# Mutating a nanobody against the UPF0102 protein CVV03_03100

The target is the UPF0102 protein CVV03_03100, from Bacillota.

Target sequence: MAISVVFNLNNRFNNRELGALGENLVISILKEKGCAILRQNFRSRYGEIDIVAKDRGSIVFIEVKTRKSTRYGTPEEAVDLRKQKQLRLMALHYLSKHFTPSAGYRFDVYSILLNKDNQPESIKVLENCF

Starting nanobody, numbered sequentially along the chain: QVQLVESGGGVVQPGRSLRLSCAASGSTSSIYIMGWYRQAPGKQRELVASIYGGSSYTNYADSVKGRFTISRDNSKNTMYLQMNSLKPEDTAVYYCYATELDRYGNIYYFNDKYWGQGTQVTVSS

Modelled complex:
């Protein structure tokens, strides 16, 4: 029976571990920039926002995209239209629970490229991108 | 710049433990990843373990999971590798490494991994 072999392969490089690495790196960058982290992995019936942060008075809704380096390409930067609509609905939901309806807000994307050893190679920041 | 100094290597019998240390000095505030690579004679350098700044997230090679534990004491700018249940195949020179994050426009690059001089670990009867 080869159950142990399958288990070992799944433990090394699953997408959940890669996503968690990416989110933690982005949080570290945000804190170094002086941003406050308001929520991580904010969930509702409308979906999930990876990070909610505050940057100088603006509420920043952040999508983290993490991809491994391959011979065929780099991480896709764009957030598709369906995801954009989901994130907007999530943001309205979040903002409606706080007493700052006039607060500025924006959507940022952090796109992380990992090499073959699961080490970060680069992070591209797309501020106010939709 | 960052300087890394490893210590704690040595000769031990199979089944025993060693603890490696890596002290970082210099401009350490921009280090996001620290970890260990090892290189056995005639083999390519391989990742052993990494620990990521700002979190306790860790990554291990399959060959050491459950036996090795990486940790970091930020107050001392020192990273540790606790190596338990050592096997002859763990024999290698162990290198501490660190990354820095450089910004160019809207892109952050993980550039110029810093490396220690290496510390020998030998597991033999």
């Amino acid at each position: 029976m080869a159950i142990s072999v399958v288990f070992n392969l799944n433990n090394r490089f699953n997408n959940r571990e890669l996503g968690a690495l990416g989110e933690n790196l982005v949080i570290s960058i945000l804190k170094e920039k002086g941003c406050a982290i308001l929520r991580q992995n904010f969930r509702s019936r409308y979906g999930e926002i990876d990070i909610v942060a505050k940057d100088r008075g603006s509420i920043v809704f952040i999508e983290v995209k993490t991809r491994k380096s391959t011979r065929y390409g780099t991480p896709e930067e764009a957030v598709d239209l369906r995801k954009q609509k989901q994130l907007r609905l999530m943001a309205l939901h979040y903002l409606s629970k706080h007493f700052t309806p006039s607060a500025g807000y924006r959507f940022d994307v952090y796109s992380i490229l990992l090499n073959k050893d699961n080490q970060p190679e680069s992070i591209k920041v797309l501020e106010n991108c939709f | 710049q960052v300087q890394l100094v490893e210590s704690g290597g040595g000769v031990v019998q199979p089944g025993r433990s060693l603890r490696l240390s890596c002290a970082a000095s210099g401009s350490t505030s921009s280090i996001y990843i620290m970890g260990w690579y090892r290189q056995a004679p005639g083999k390519q350098r391989e990742l052993v373990a990494s620990i990521y700044g700002g979190s306790s997230y860790t990554n291990y090679a399959d060959s050491v999971k459950g036996r090795f534990t990486i940790s970091r004491d930020n107050s001392k700018n020192t990273m540790y590798l606790q190596m338990n249940s050592l096997k002859p195949e763990d024999t290698a020179v162990y290198y501490c490494y660190a990354t820095e994050l450089d910004r160019y426009g809207n892109i952050y690059y993980f550039n110029d991994k810093y490396w220690g001089q290496g510390t020998q670990v030998t597991v033999s009867s």

Every structure and effect described here comes from computational prediction, not from measurement.

## Mutant 1

Carrying lysine in place of Tyr52, glutamate in place of Tyr97, isoleucine in place of Leu101 and glutamine in place of Tyr109, the binder is predicted to bind far worse than the template, the best design so far.

In the template, Tyr52 of CDR2 rests against the target's Leu21. In CDR3, Tyr97 hydrogen-bonds to target Gln119, Leu101 meets Ile29 and Tyr109 meets Ser122. The mutant has no reliable binding pose. Trading three aromatic rings for charged or polar groups may remove too much packing surface, but no single mutation can be blamed.

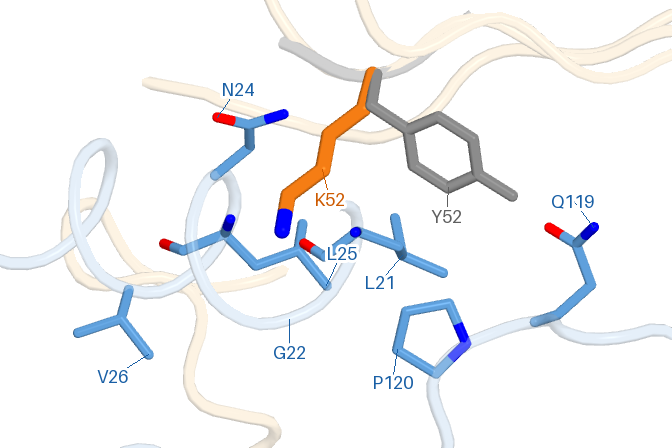
Lysine (orange) in place of Tyr52 (gray), overlaid on the template's pose near target Leu21, Leu25 and Gln119 (blue). Only one of the repeated predictions is pictured each time, with dashes for its possible hydrogen bonds; the description keeps to bonds found in a majority of the models.

## Mutant 2

This mutant has arginine in place of Ser50 and isoleucine in place of Tyr108, and is classified as strongly affinity-reducing in the prediction.

The template's Ser50 hydrogen-bonds to target Gln119. Its Tyr108 covers target Ile29 and Val125 while pairing, backbone to backbone, with Ile123 in a target strand. No dependable complex emerges for the mutant. Arginine may be too long for a serine's space, or the branched isoleucine may fit poorly.

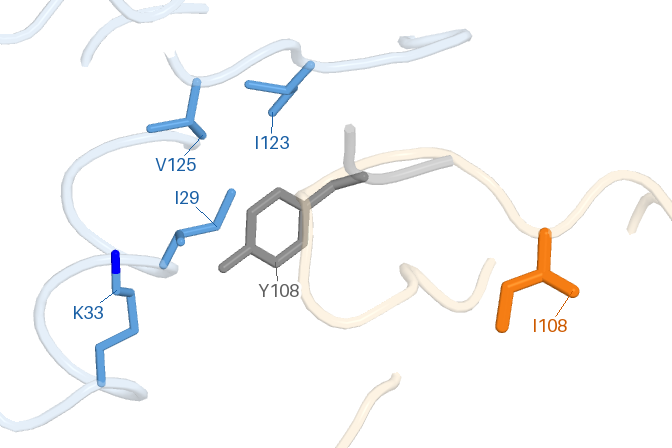
Isoleucine in place of Tyr108, overlaid on the template's pose near target Ile29, Ile123 and Val125.

## Mutant 3

With phenylalanine in place of Asn59, glutamine in place of Tyr97, leucine in place of Tyr108 and tryptophan in place of Phe110, the binder is expected to underperform the template by a wide margin.

Asn59 only grazes the target loop around Asn118. Phe110, however, nestles among target Leu25, Pro120, Glu121 and Ile123 and shares a backbone hydrogen bond with Glu121. Tryptophan could overfill that site, although the contacts of Tyr97 and Tyr108 are also at stake. The mutant's pose is too uncertain to tell.

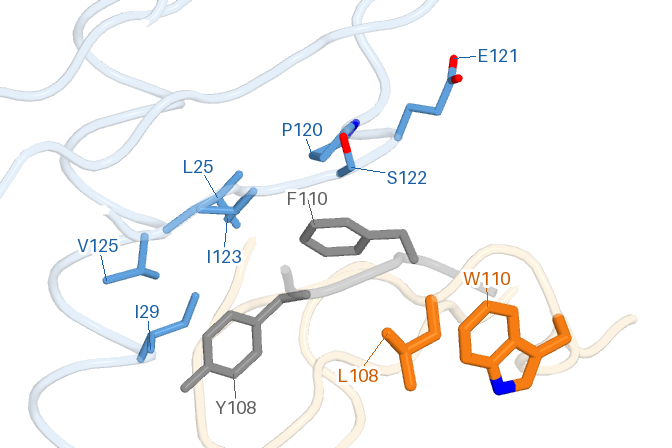
Tryptophan in place of Phe110 and leucine in place of Tyr108, overlaid on the template's pose near target Leu25, Ile29, Pro120 and Ile123.

## Mutant 4

Once threonine is put in place of Ile107, the binder is predicted to hold the target about as before.

Both side chains lie against target Lys124. Elsewhere, the binder's Phe110 gains contact with target Ser122, while its Leu101 leaves Ile29. Threonine branches at the beta carbon as isoleucine does, so shape may matter more here than hydrophobicity. The starting design remains the template.

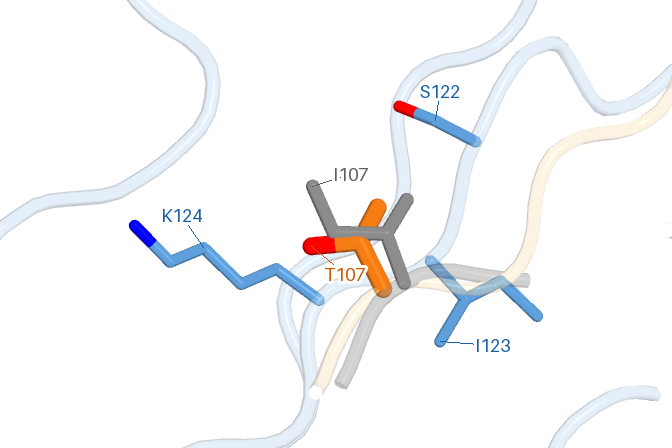
Threonine in place of Ile107, beside target Ser122, Ile123 and Lys124.

## Mutant 5

Carrying phenylalanine in place of Ile107, the binder is predicted to bind far worse than the template.

The contact with target Lys124 gives way to a complex with no well-defined pose. Since threonine is tolerated here, the likely difficulty is the ring's bulk or the loss of beta branching, which favors the extended backbone needed for strand pairing.

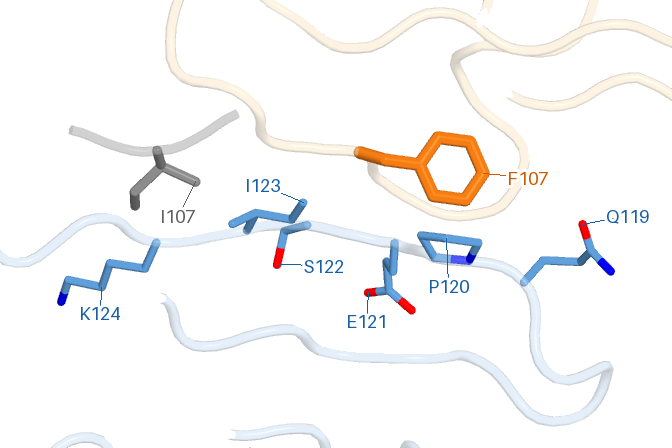
Phenylalanine in place of Ile107, overlaid on the template's pose near target Ser122, Ile123 and Lys124.

## Mutant 6

Asparagine in place of both Tyr32 and Tyr108 gives a mutant whose computed classification is strongly affinity-reducing.

Both tyrosines touch Ile29 on a target helix, and Tyr32, in CDR1, also hydrogen-bonds to target Glu32. The mutant cannot be placed reliably on the target. Short, polar asparagines probably make poor cover for the nonpolar surface around Ile29.

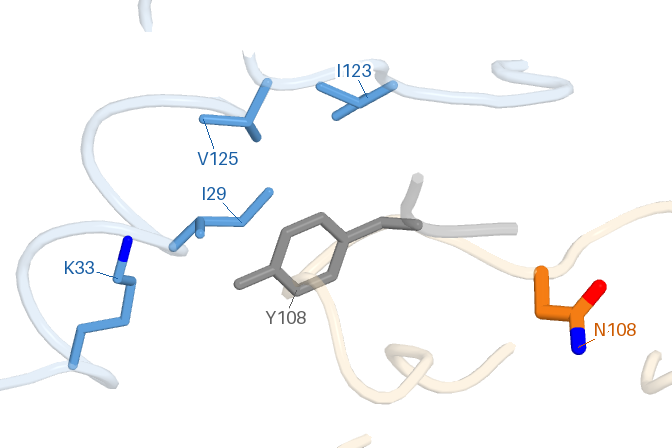
Asparagine in place of Tyr108, overlaid on the template's pose near target Ile29, Ile123 and Val125.

## Mutant 7

With threonine in place of Ile107 and leucine in place of Tyr108, the binder is predicted to outperform the template.

Leu108 keeps the contact with target Ile29 and the backbone bond to Ile123, and exchanges contact with Val125 for contact with Ile123. Thr107 only skims the strand. The binder's Tyr32 gains a hydrogen bond to target Ser28, and its Tyr37 one to Asp117. Meanwhile Tyr52 leaves target Leu21, Leu101 leaves Ile29, and the Asn106 side chain loses its bond to the Val125 backbone.

Threonine alone is neutral in mutant 4, so leucine appears to supply the gain, at least beside Thr107. This mutant becomes the template.

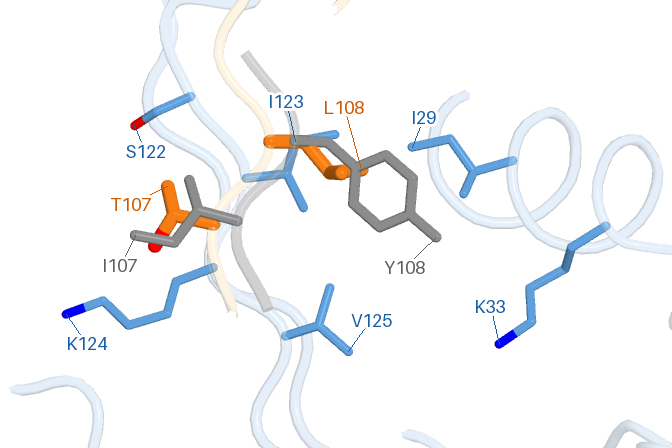
Leucine in place of Tyr108 and threonine in place of Ile107, with target Ile29, Ile123, Lys124 and Val125.

## Mutant 8

Once phenylalanine is put in place of Tyr109, the binder is expected to hold the target far more loosely.

Tyr109 leans on target Ser122, and the mutant yields no trustworthy pose. Only a hydroxyl is removed, and it has no evident hydrogen bond to the target, so the contacts do not explain the size of the loss.

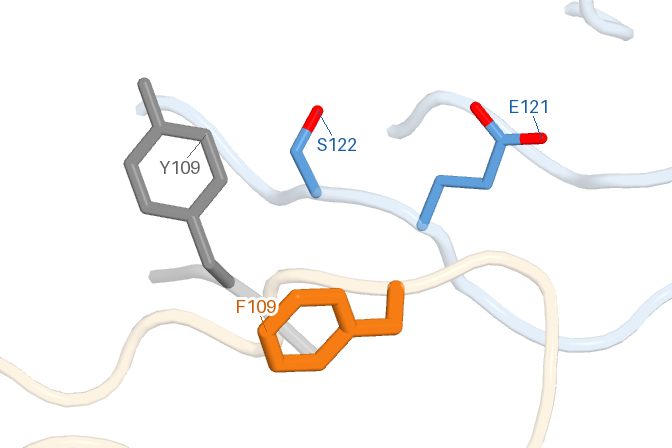
Phenylalanine in place of Tyr109, overlaid on the template's pose near target Glu121 and Ser122.

## Mutant 9

Carrying asparagine in place of Gly53, aspartate in place of Asn59, serine in place of Thr107 and isoleucine in place of Phe110, the binder is predicted to bind far worse than the template.

The first three positions touch the target only lightly, whereas Phe110 sits firmly against target Pro120, Glu121 and Ile123. No convincing pose remains. Losing that ring is a plausible cause, but so is restricting the flexible backbone at Gly53.

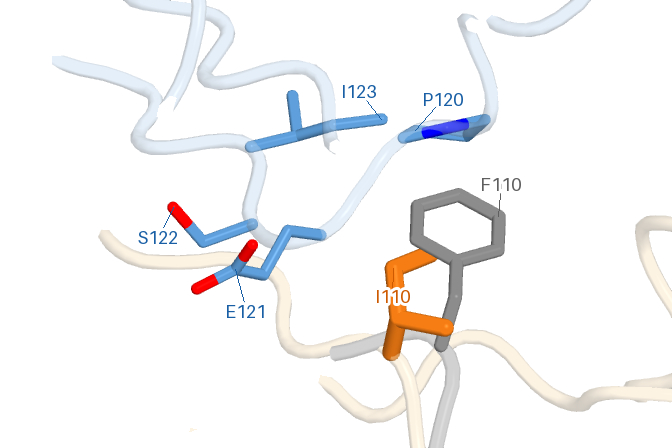
Isoleucine in place of Phe110, with target Pro120, Glu121, Ser122 and Ile123.

## Mutant 10

This mutant has threonine in place of Gly54 and histidine in place of Leu108, and its predicted class is affinity-reducing.

Thr54 keeps the backbone bond to target Glu32 and adds a side-chain bond to it. His108 retains the contact with target Ile29 and the backbone pairing, but no longer packs against Ile123. A polar ring may suit this hydrophobic site less well than leucine, although replacing the glycine could carry its own cost.

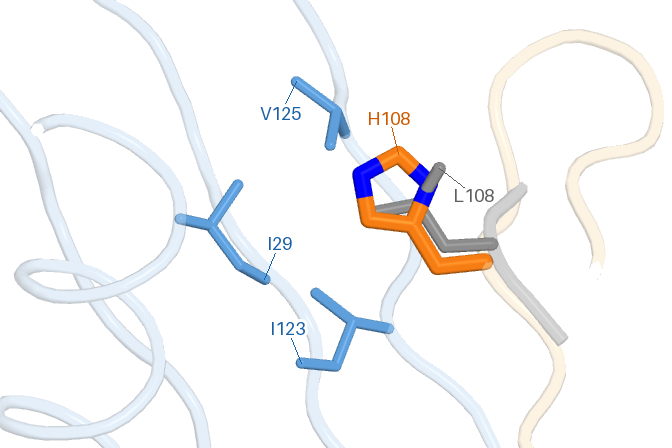
Histidine in place of Leu108, with target Ile29, Ile123 and Val125.

## Mutant 11

With tyrosine in place of Ile33, the binder is predicted to underperform the template.

Ile33 rests on target Pro120. Tyr33 instead touches and hydrogen-bonds to target Gln119, while the binder's Tyr52 loses its own bond to that residue. The mutation seems merely to swap one partner of Gln119 for another, at the price of a nonpolar contact.

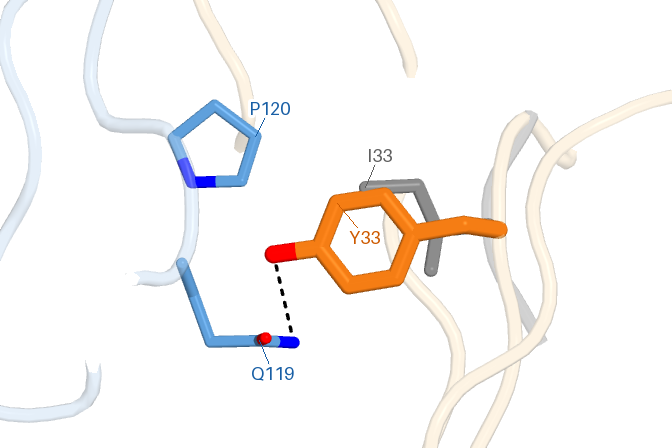
Tyrosine in place of Ile33, beside target Gln119 and Pro120.

## Mutant 12

Once phenylalanine is put in place of Tyr32, the binder is predicted to hold the target more tightly.

In the template, Tyr32 hydrogen-bonds to target Ser28 and the backbone of Ile29, and touches Glu32. Phe32 gives up those bonds and lies against all three residues. The binder's Tyr52 also gains contact with Ser28, though it loses its bond to Gln119. A buried hydroxyl must repay the cost of leaving water, and the plain ring may simply sit better on this helix. Phe32 is carried forward in the new template.

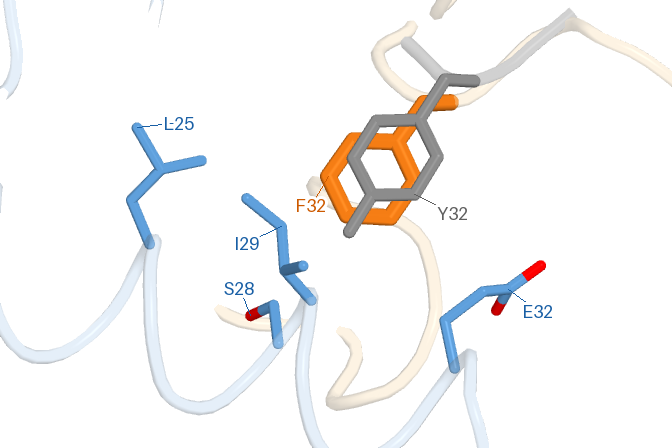
Phenylalanine in place of Tyr32, with target Leu25, Ser28, Ile29 and Glu32.

## Mutant 13

Carrying methionine in place of Tyr52, aspartate in place of Tyr97, leucine in place of Asn106 and methionine in place of Leu108, the binder is predicted to bind far worse than the template.

Met108 reproduces leucine's contacts, but the other positions all lose something. Met52 keeps target Leu25 and Ser28 but not Asn24, Asp97 has no bond to Gln119, and Leu106 keeps its backbone bond to Val125 but leaves Lys124. The binder's Tyr37 also releases target Asp117, perhaps because Asp97 brings a like charge to the area. A new contact from Tyr57 to target Leu21 does not appear to compensate.

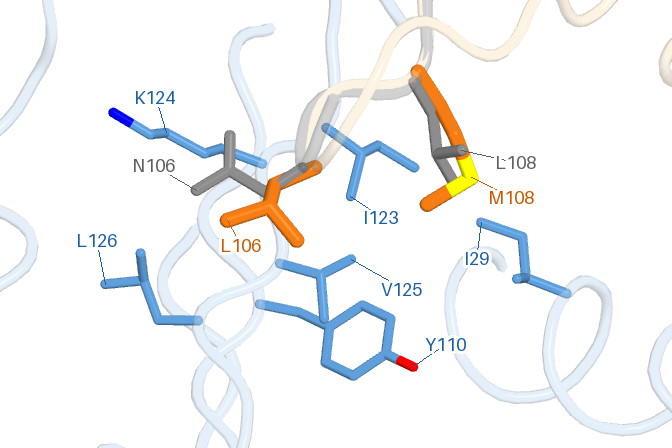
Methionine in place of Leu108 and leucine in place of Asn106, with target Ile29, Ile123, Lys124 and Val125.

## Mutant 14

Tyrosine in place of Leu108 gives a mutant predicted to be affinity-reducing.

The restored tyrosine keeps leucine's contacts with target Ile29 and Ile123 and also reaches Val125, so the contacts alone do not account for the loss. The result agrees with mutant 7: in these surroundings leucine is preferred, and touching more of the target need not mean fitting it better.

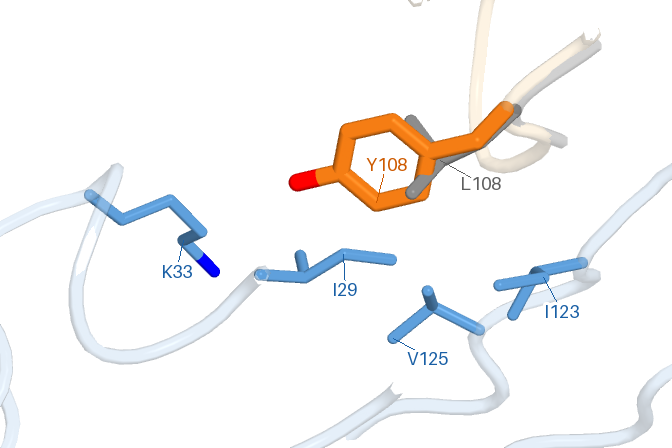
Tyrosine in place of Leu108, with target Ile29, Lys33, Ile123 and Val125.

## Mutant 15

With threonine in place of Ser56 and leucine in place of Arg103, the binder is expected to fall far short of the template.

Neither position makes lasting contact with the target, before or after mutation. The binder's Tyr52 loses touch with target Ser28, which hardly explains so large a drop. An indirect effect on loop shape is possible.

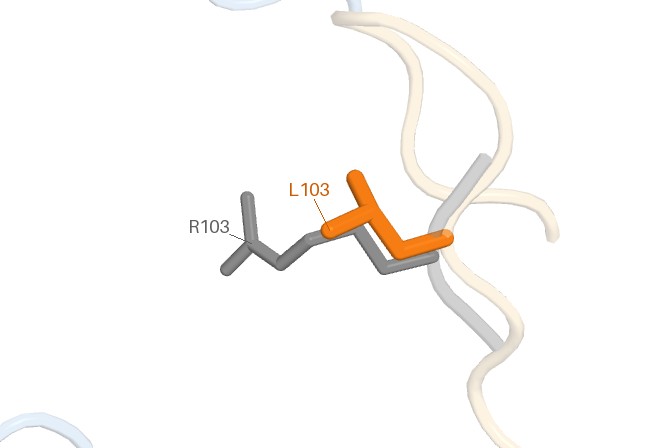
Leucine in place of Arg103, with no target residue near enough to draw.

## Mutant 16

Once it has phenylalanine in place of Tyr57, valine in place of Tyr97, lysine in place of Leu101 and tyrosine in place of Leu108, the binder is predicted to hold the target more tightly.

Tyr57 touches target Asn24, and Phe57 extends this contact to Leu21 and Leu25. Leu101 has no stable partner, whereas Lys101 forms a salt bridge with target Glu32. Val97 gives up the bond to Gln119, and Tyr108 again reaches Val125. Elsewhere, Thr107 settles against target Lys124 and Phe110 shifts its packing from Glu121 to Ser122, while Gly54 loses its bond to Glu32 and Tyr37 its packing against Asp117.

Tyr108 alone is unfavorable in mutant 14, so the gain probably depends on the other mutations, with the salt bridge and the wider helix contact as likely contributors. All four mutations enter the template.

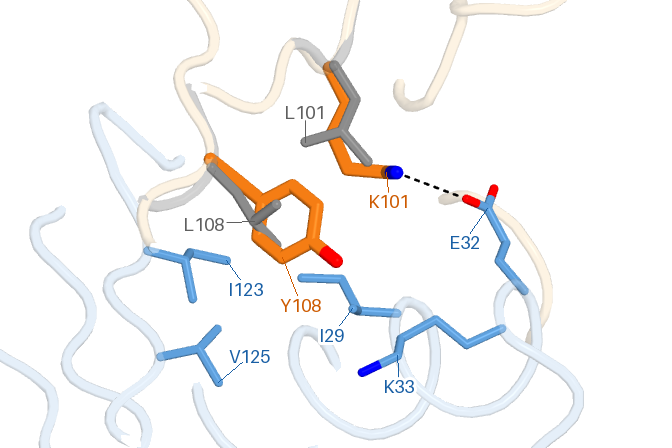
Tyrosine in place of Leu108 and lysine in place of Leu101, with target Ile29, Glu32, Ile123 and Val125.

## Mutant 17

Carrying histidine in place of Tyr52, the binder is predicted to bind far worse than the template.

Tyr52 now links two parts of the target, touching Leu25 on the helix and hydrogen-bonding to Gln119 in the loop. With histidine, no reliable pose is found. The shorter, more polar ring probably cannot fill the same space. Mutants 1 and 13, which also lack Tyr52, are consistent with this reading.

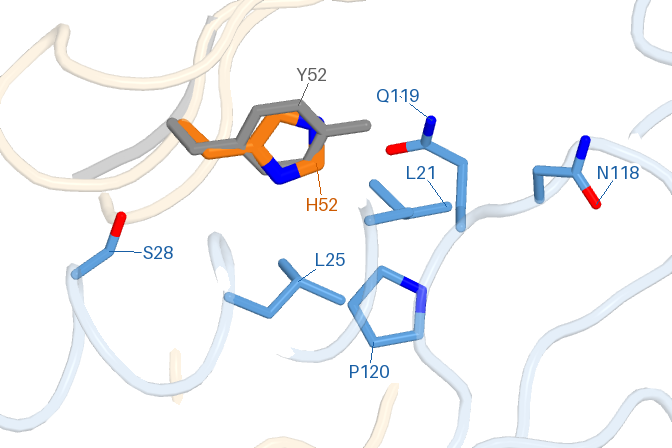
Histidine in place of Tyr52, overlaid on the template's pose near target Leu25, Ser28 and Gln119.

## Mutant 18

This mutant has leucine in place of Asn106 and asparagine in place of Tyr109, and is classified as affinity-reducing in the prediction.

Leu106 preserves both the contact with target Lys124 and the backbone bond to Val125. Asn109 only brushes target Glu121 and Ser122, and the binder's Thr107 slips off Lys124. Thinner packing along the strand may explain the loss, though neither mutation is tested alone.

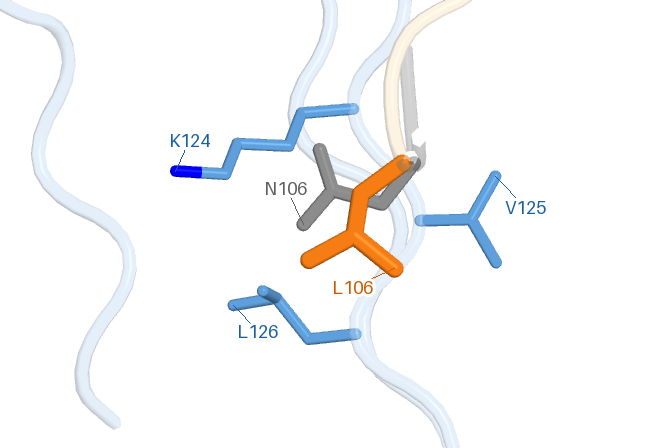
Leucine in place of Asn106, beside target Lys124, Val125 and Leu126.

## The final design

Mutant 16 is the best design overall, with a confidently modelled interface and far better predicted binding than the start. It differs from the start at Phe32, Phe57, Val97, Lys101 and Thr107, with position 108 back at tyrosine.

Final sequence: QVQLVESGGGVVQPGRSLRLSCAASGSTSSIFIMGWYRQAPGKQRELVASIYGGSSFTNYADSVKGRFTISRDNSKNTMYLQMNSLKPEDTAVYYCVATEKDRYGNTYYFNDKYWGQGTQVTVSS

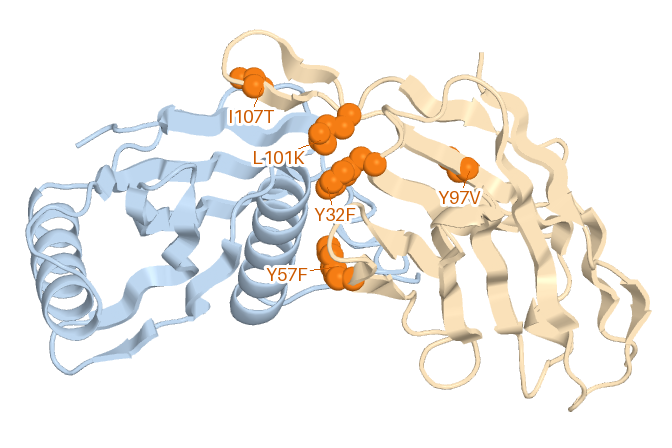
The final complex, with the target pale blue, the binder pale orange and the side chains that differ from the start as orange spheres.

## What the target wants from a binder

The predictions favor a CDR3 that pairs with the target strand, through backbone bonds from binder positions 106, 108 and 110 to Val125, Ile123 and Glu121. Along it they favor a compact, beta-branched residue at 107, tyrosine at 109 and phenylalanine at 110, although 110 is only ever varied alongside other positions. Position 108 suits a sizeable hydrophobic side chain against target Ile29 and Ile123. Leucine wins the direct comparison, but tyrosine serves in the best combination.

Against the target helix, the predictions favor phenylalanine at binder position 32 and, as part of a combination, phenylalanine at 57 and lysine at 101 opposite target Glu32. At the target loop, they favor keeping Ile33 against Pro120 and Tyr52 reaching between Leu25 and Gln119.

The predictions argue against a bulky ring at 107, small or polar residues at 108, and replacing Tyr52 or Tyr109, even conservatively. They also discourage trading nonpolar packing for a hydrogen bond, or assuming that loop residues out of contact with the target are free to change.